Designing a minibinder against Eubacterium CoA-disulfide reductase

The target is CoA-disulfide reductase from Eubacterium, possibly a single domain of it: MRDNNGVEWISVNELKQIVNNGKINDYEVIDLREREEYKRRHIREAKNIPFDEFMKINDYSRVLTGRKTVIVYCVRGGSSIYAAYRLRDKGYSVKSLIGGMTEYDKYS

The starting design is a 65-residue minibinder: MSEEEKEDAEILAEMIRILAEIIQNYINMLKSSSPEDSYDLEQYGKFIIEFMRIVVKMAKKVAKQ

Computed backbone of the complex, before any changes:
Amino acid sequence: MRDNNGVEWISVNELKQIVNNGKINDYEVIDLREREEYKRRHIREAKNIPFDEFMKINDYSRVLTGRKTVIVYCVRGGSSIYAAYRLRDKGYSVKSLIGGMTEYDKYS
Amino acid sequence: MSEEEKEDAEILAEMIRILAEIIQNYINMLKSSSPEDSYDLEQYGKFIIEFMRIVVKMAKKVAKQ
Repeated sequence: MRDNNGVEWISVNELKQIVNNGKINDYEVIDLREREEYKRRHIREAKNIPFDEFMKINDYSRVLTGRKTVIVYCVRGGSSIYAAYRLRDKGYSVKSLIGGMTEYDKYS
Repeated sequence: MSEEEKEDAEILAEMIRILAEIIQNYINMLKSSSPEDSYDLEQYGKFIIEFMRIVVKMAKKVAKQ
């Protein structure tokens, strides 16, 4: 289901299918969690930009190519919503992972 | 107010604006829903709850300034 404001949601099941089908490189994936959480386990191909650092960026072209849909996620999905709206407002195509890494880790 | 305090207040205002949009979308979904939409409605509710937690955290930060 889609938000009418151009921020799309992605479920854990949808994201796992993208990963399992080998298509995750069609997206730019941003892990907004802290460094230790990212190092322990993260979604394939994700880059780590902790939320506080993410919010200080004025020009996201330093970290994003802008040619691919961005998937943002955090621990439980709350902060990635705000990050997604910020990226949408700067012209990016973006999806936010419902439930975050917590939900993603429930199923392998 | 310091410049950082003004930025925090502006961020909070934007978060509240986003929350209002998300809530309105949820209301619209409830008005048009069918039994087949129940999973999506549940997921959207979780989405709202998680964002509310972030908004409250920022509101507390601003109130302490």

Two binder helices lie across a site that includes the target's helical residues G78, S79, I81, Y82 and Y85, its strand residue W9, and loop residues R76 and I98. All structures and outcomes here come from prediction, and none from experiment. Each variant is made from the best design so far and compared with it.

D40S, in the second helix, appears to leave predicted binding unchanged. The aspartate rests against target M1, while serine finds no steady partner, so this contact seems dispensable. The starting design stays in place.

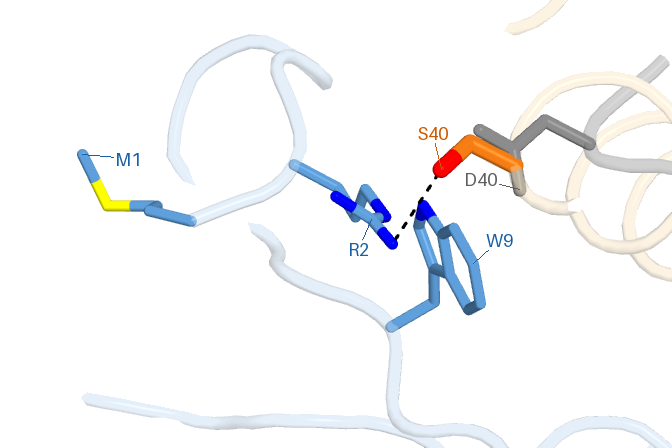
D40S near target M1, R2 and W9, with the old side chain in gray, the new one in orange and target residues in blue. The close-ups each come from a single predicted structure, whose polar contacts are dashed; the text counts only contacts that most of the models share.

E50D, also in the second helix, is predicted to be favorable. Glutamate forms a salt bridge with target R76. Aspartate, one carbon shorter, instead lies against target G77 and hydrogen-bonds to the backbone of G99, which suggests that a short acid suits these glycine-rich loops. This becomes the best design so far.

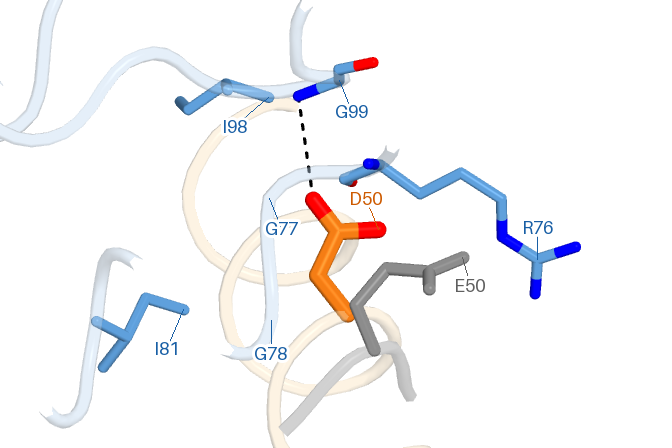
E50D with target R76, G77 and G99.

With Y44F in the second helix, the complex is expected to form about as readily. Both rings contact target W9, and phenylalanine also reaches M1 as the binder repositions. The hydroxyl seems unnecessary, but the mutation is not kept.

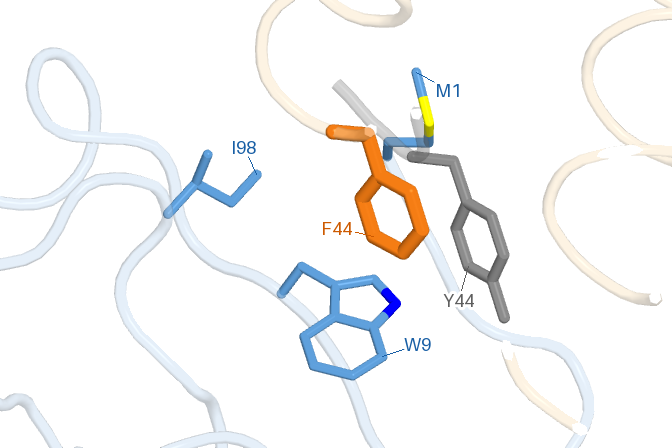
Y44F with target M1, W9 and I98.

N25A, in the first helix, appears to impair predicted binding. The asparagine has no steady contact in this design, and alanine only grazes target D3. Contacts rearrange elsewhere without clearly explaining the loss. Asparagine stays.

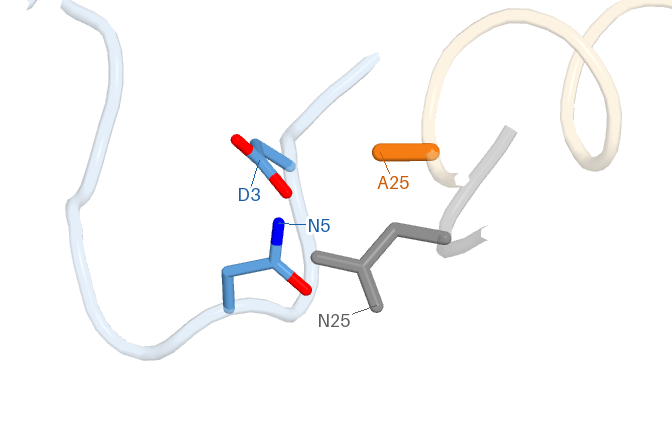
N25A near target D3 and N5.

The prediction for E21Q, in the first helix, is unfavorable. Glutamate lies against target Y85 and forms a salt bridge with R88. Glutamine, similar in size but neutral, loses the bridge and only brushes Y85. The charge probably holds this side chain in place, and glutamate is retained.

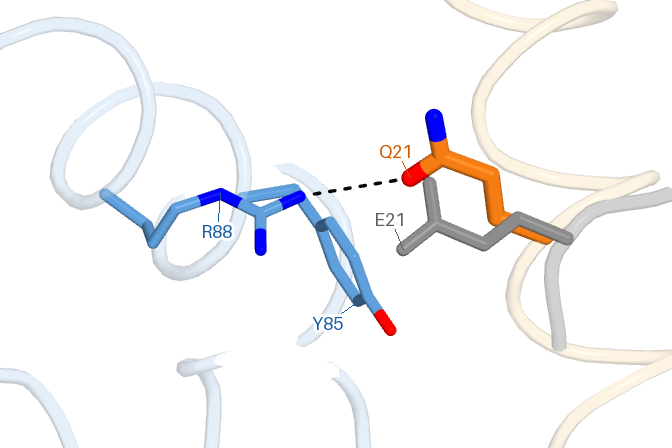
E21Q with target Y85 and R88.

If the first helix takes I22V, the complex is predicted to form more readily. Both side chains touch target Y85, but with the smaller valine the binder settles differently. Binder E14 gains a salt bridge with target R86, M15 reaches target F51, and I11 moves from target Y82 to M55. The gain may come from this reseating, and I22V is carried forward.

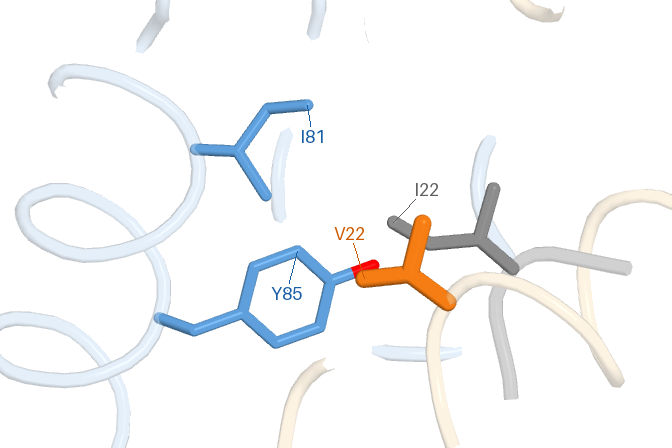
I22V with target I81 and Y85.

M15I, in the first helix, appears to impair predicted binding severely. Methionine lies against target F51 and Y82, whereas the isoleucine variant cannot be placed reliably on the target. There are no new contacts to interpret, though a flexible, unbranched chain may fit these rings better. Methionine stays.

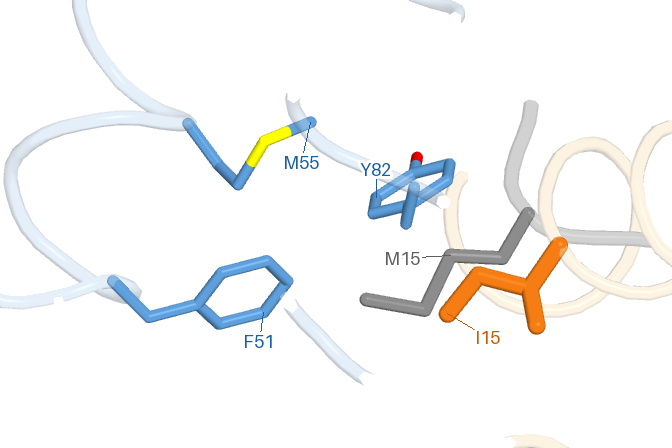
M15I with target F51, M55 and Y82.

D37E and Y44L together, both in the second helix, are computed to be favorable. Position 37 trades contact with target M1 for a salt bridge with R2, plausibly through glutamate's longer reach. Leucine keeps the tyrosine's contact with target W9, which binder M29 now touches too. Neither mutation can be credited alone, and both join the best design so far.

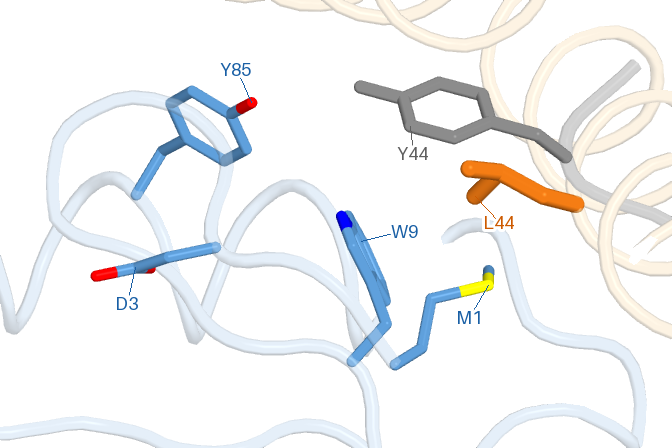
Y44L with target M1, D3, W9 and Y85.

With Y39F in the second helix, the modelled complex forms about as readily. Tyrosine touches and hydrogen-bonds to target E103, while phenylalanine has no steady contact. That bond apparently adds little, and the mutation is not adopted.

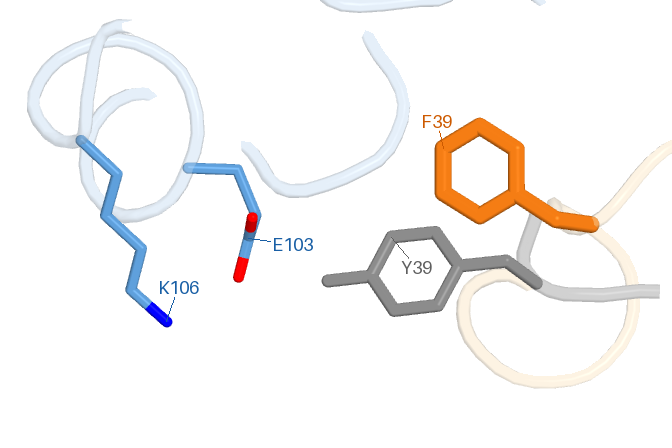
Y39F near target E103 and K106.

R17D in the first helix, combined with D40M in the second, appears to weaken predicted binding greatly. Arginine forms a salt bridge with target D89, despite lying near R88, and aspartate has no steady partner. Methionine at 40 keeps contact with target I98 but loses M1. Binder E14 and M29 also lose their packing against target Y82 and W9. Placing another acid near target D89 is a plausible cause, but the two mutations are not separated. Both are dropped.

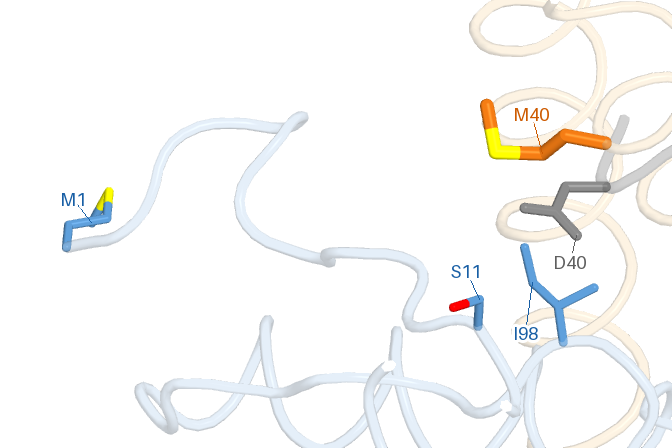
D40M with target M1, S11 and I98.

For N28R, in the first helix, the prediction is no real effect. Asparagine has no steady partner, and the longer arginine only skims target N4 and N5. The position seems peripheral, and asparagine stays.

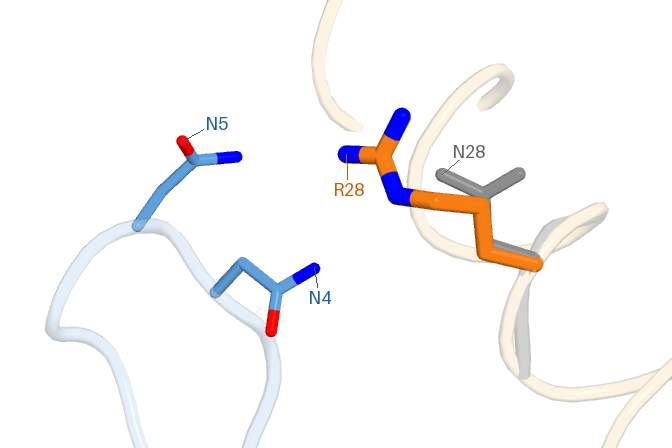
N28R near target N4 and N5.

If the binder reverts through D50E, the complex is expected to form less readily. Aspartate now touches target R76 and G78 and hydrogen-bonds to the G78 backbone. Glutamate forms a salt bridge with R76 but gives up G78, while binder Y39 loses packing against target E103, and D40 and Q43 lose it against I98. The shorter acid seems to seat this helix better here, and it is retained.

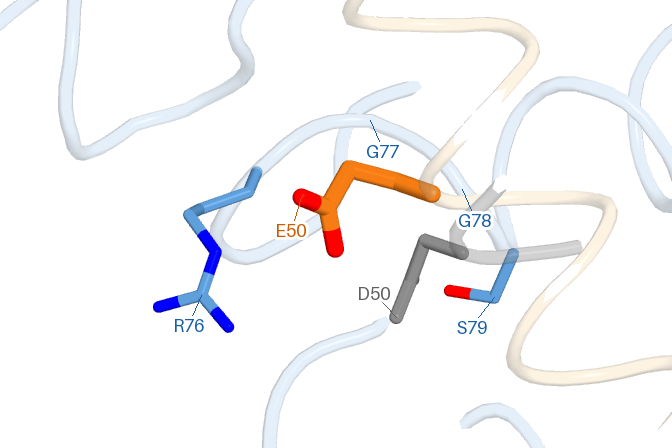
D50E with target R76, G77, G78 and S79.

F47S, in the second helix, appears to improve predicted binding. Phenylalanine spreads across target R76, G77, I81, L97, I98 and G99. Serine keeps contact with G77 and hydrogen-bonds to the backbones of R76 and G99, while binder Q43 moves from target I98 to E103. Glycine leaves backbone accessible, so a small polar group may satisfy these loops better than a ring that covers them. This becomes the best design so far.

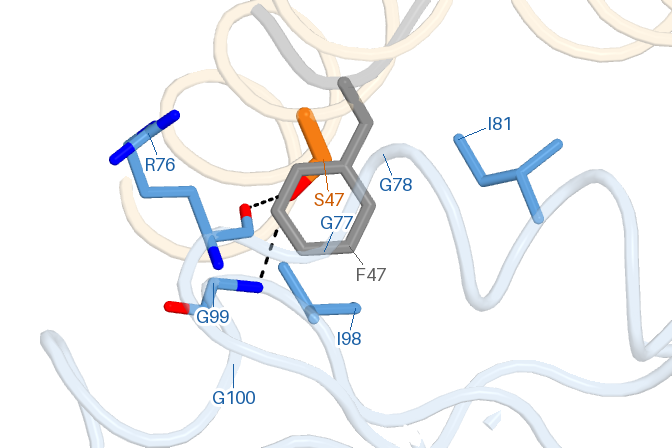
F47S with target R76, G77, I81, I98 and G99.

N25A in the first helix, paired with Y39E in the second, is computed to be about neutral. Asparagine now touches target N4 and hydrogen-bonds to Y85, which alanine only grazes. Glutamate loses the tyrosine's hydrogen bonds to target E103 and Y107, keeping just a faint touch on Y107. The contacts do not explain why N25A is tolerated this time, as both the background and the accompanying mutation differ. The pair is not kept.

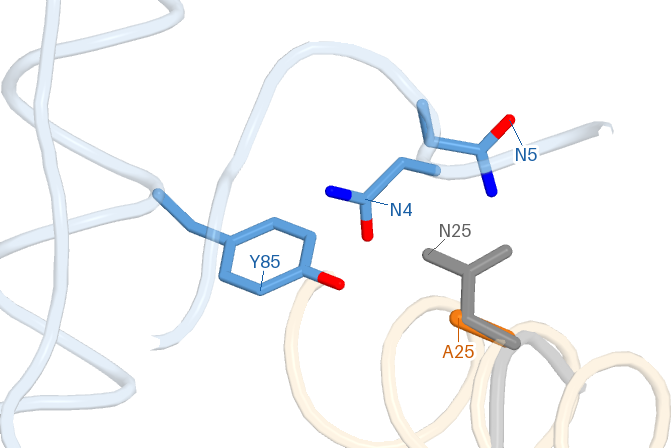
N25A with target N4, N5 and Y85.

With D50E on this newer background, the complex is predicted to form about as readily. Glutamate still touches target R76 but loses the aspartate's salt bridge to it and both the packing and backbone bond at G78. Binder R53 is also no longer close to target R76. Perhaps binder S47 now anchors the loops enough to make acid length matter less. Aspartate stays.

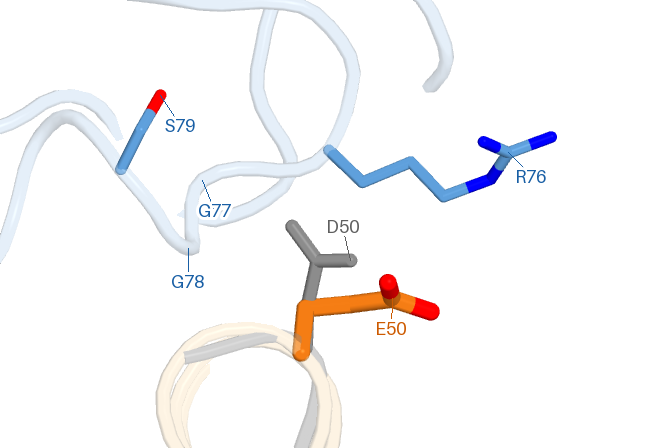
D50E beside target R76, G77, G78 and S79.

S47Y appears to impair predicted binding sharply. Tyrosine covers target R76, G77, I81 and I98 but loses serine's backbone hydrogen bonds, again suggesting that bulk is a poor substitute for them. Why it fares so badly when phenylalanine was workable earlier is unclear. Serine is retained.

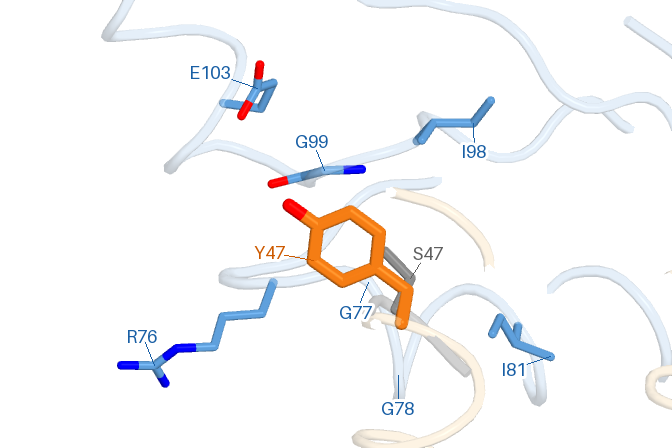
S47Y with target R76, G77, I81, I98 and G99.

S47N with R53E, both in the second helix, is predicted to have no net effect. Asparagine preserves the contact with target G77 and the backbone bonds to R76 and G99, consistent with a preference for compact polar groups. Glutamate at 53 removes a positive charge near target R76 but gains no steady contact. Their separate effects are unknown, and neither is adopted.

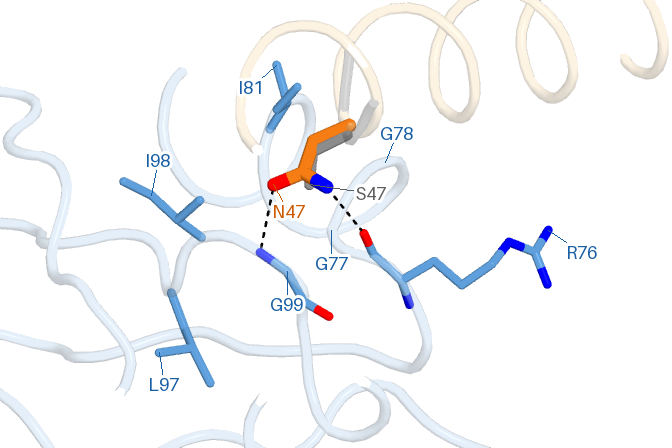
S47N with target R76, G77 and G99.

The best design overall carries I22V, D37E, Y44L, F47S and E50D. It is predicted to bind far better than the start, and its interface is modelled with confidence: MSEEEKEDAEILAEMIRILAEVIQNYINMLKSSSPEESYDLEQLGKSIIDFMRIVVKMAKKVAKQ

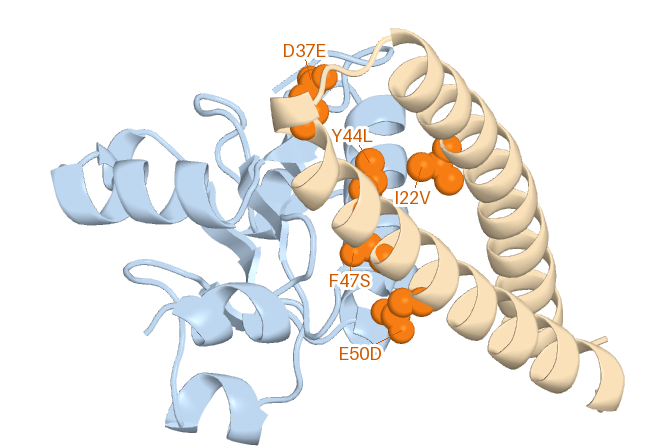
The whole final complex, with the target in pale blue, the binder in pale orange and side chains that differ from the start as orange spheres.

The predictions favor a hydrophobic face against the target's aromatic residues. Binder M15, I18, V22, F51 and I54 cover the patch formed by target F51, I81, Y82 and Y85, while binder M29 and L44 meet target W9. Shape matters within this face, with methionine preferred to isoleucine at 15 and valine to isoleucine at 22.

At the target's loops around R76 and G99, the predictions favor short polar side chains that bond to backbone. Serine suits binder position 47, and asparagine is tolerated there alongside R53E. Aspartate at 50 matches or beats glutamate in every background tried.

Around the rim, they favor an acid at binder 21 facing target R88. Binder E14 and E37 also pair with target R86 and R2, though their contributions are not isolated. Binder positions 28 and 39 look permissive, while asparagine is the safer choice at 25. The changes to avoid, by these predictions, are an aromatic ring at 47, isoleucine at 15, loss of the charge at 21, and the combination of R17D with D40M.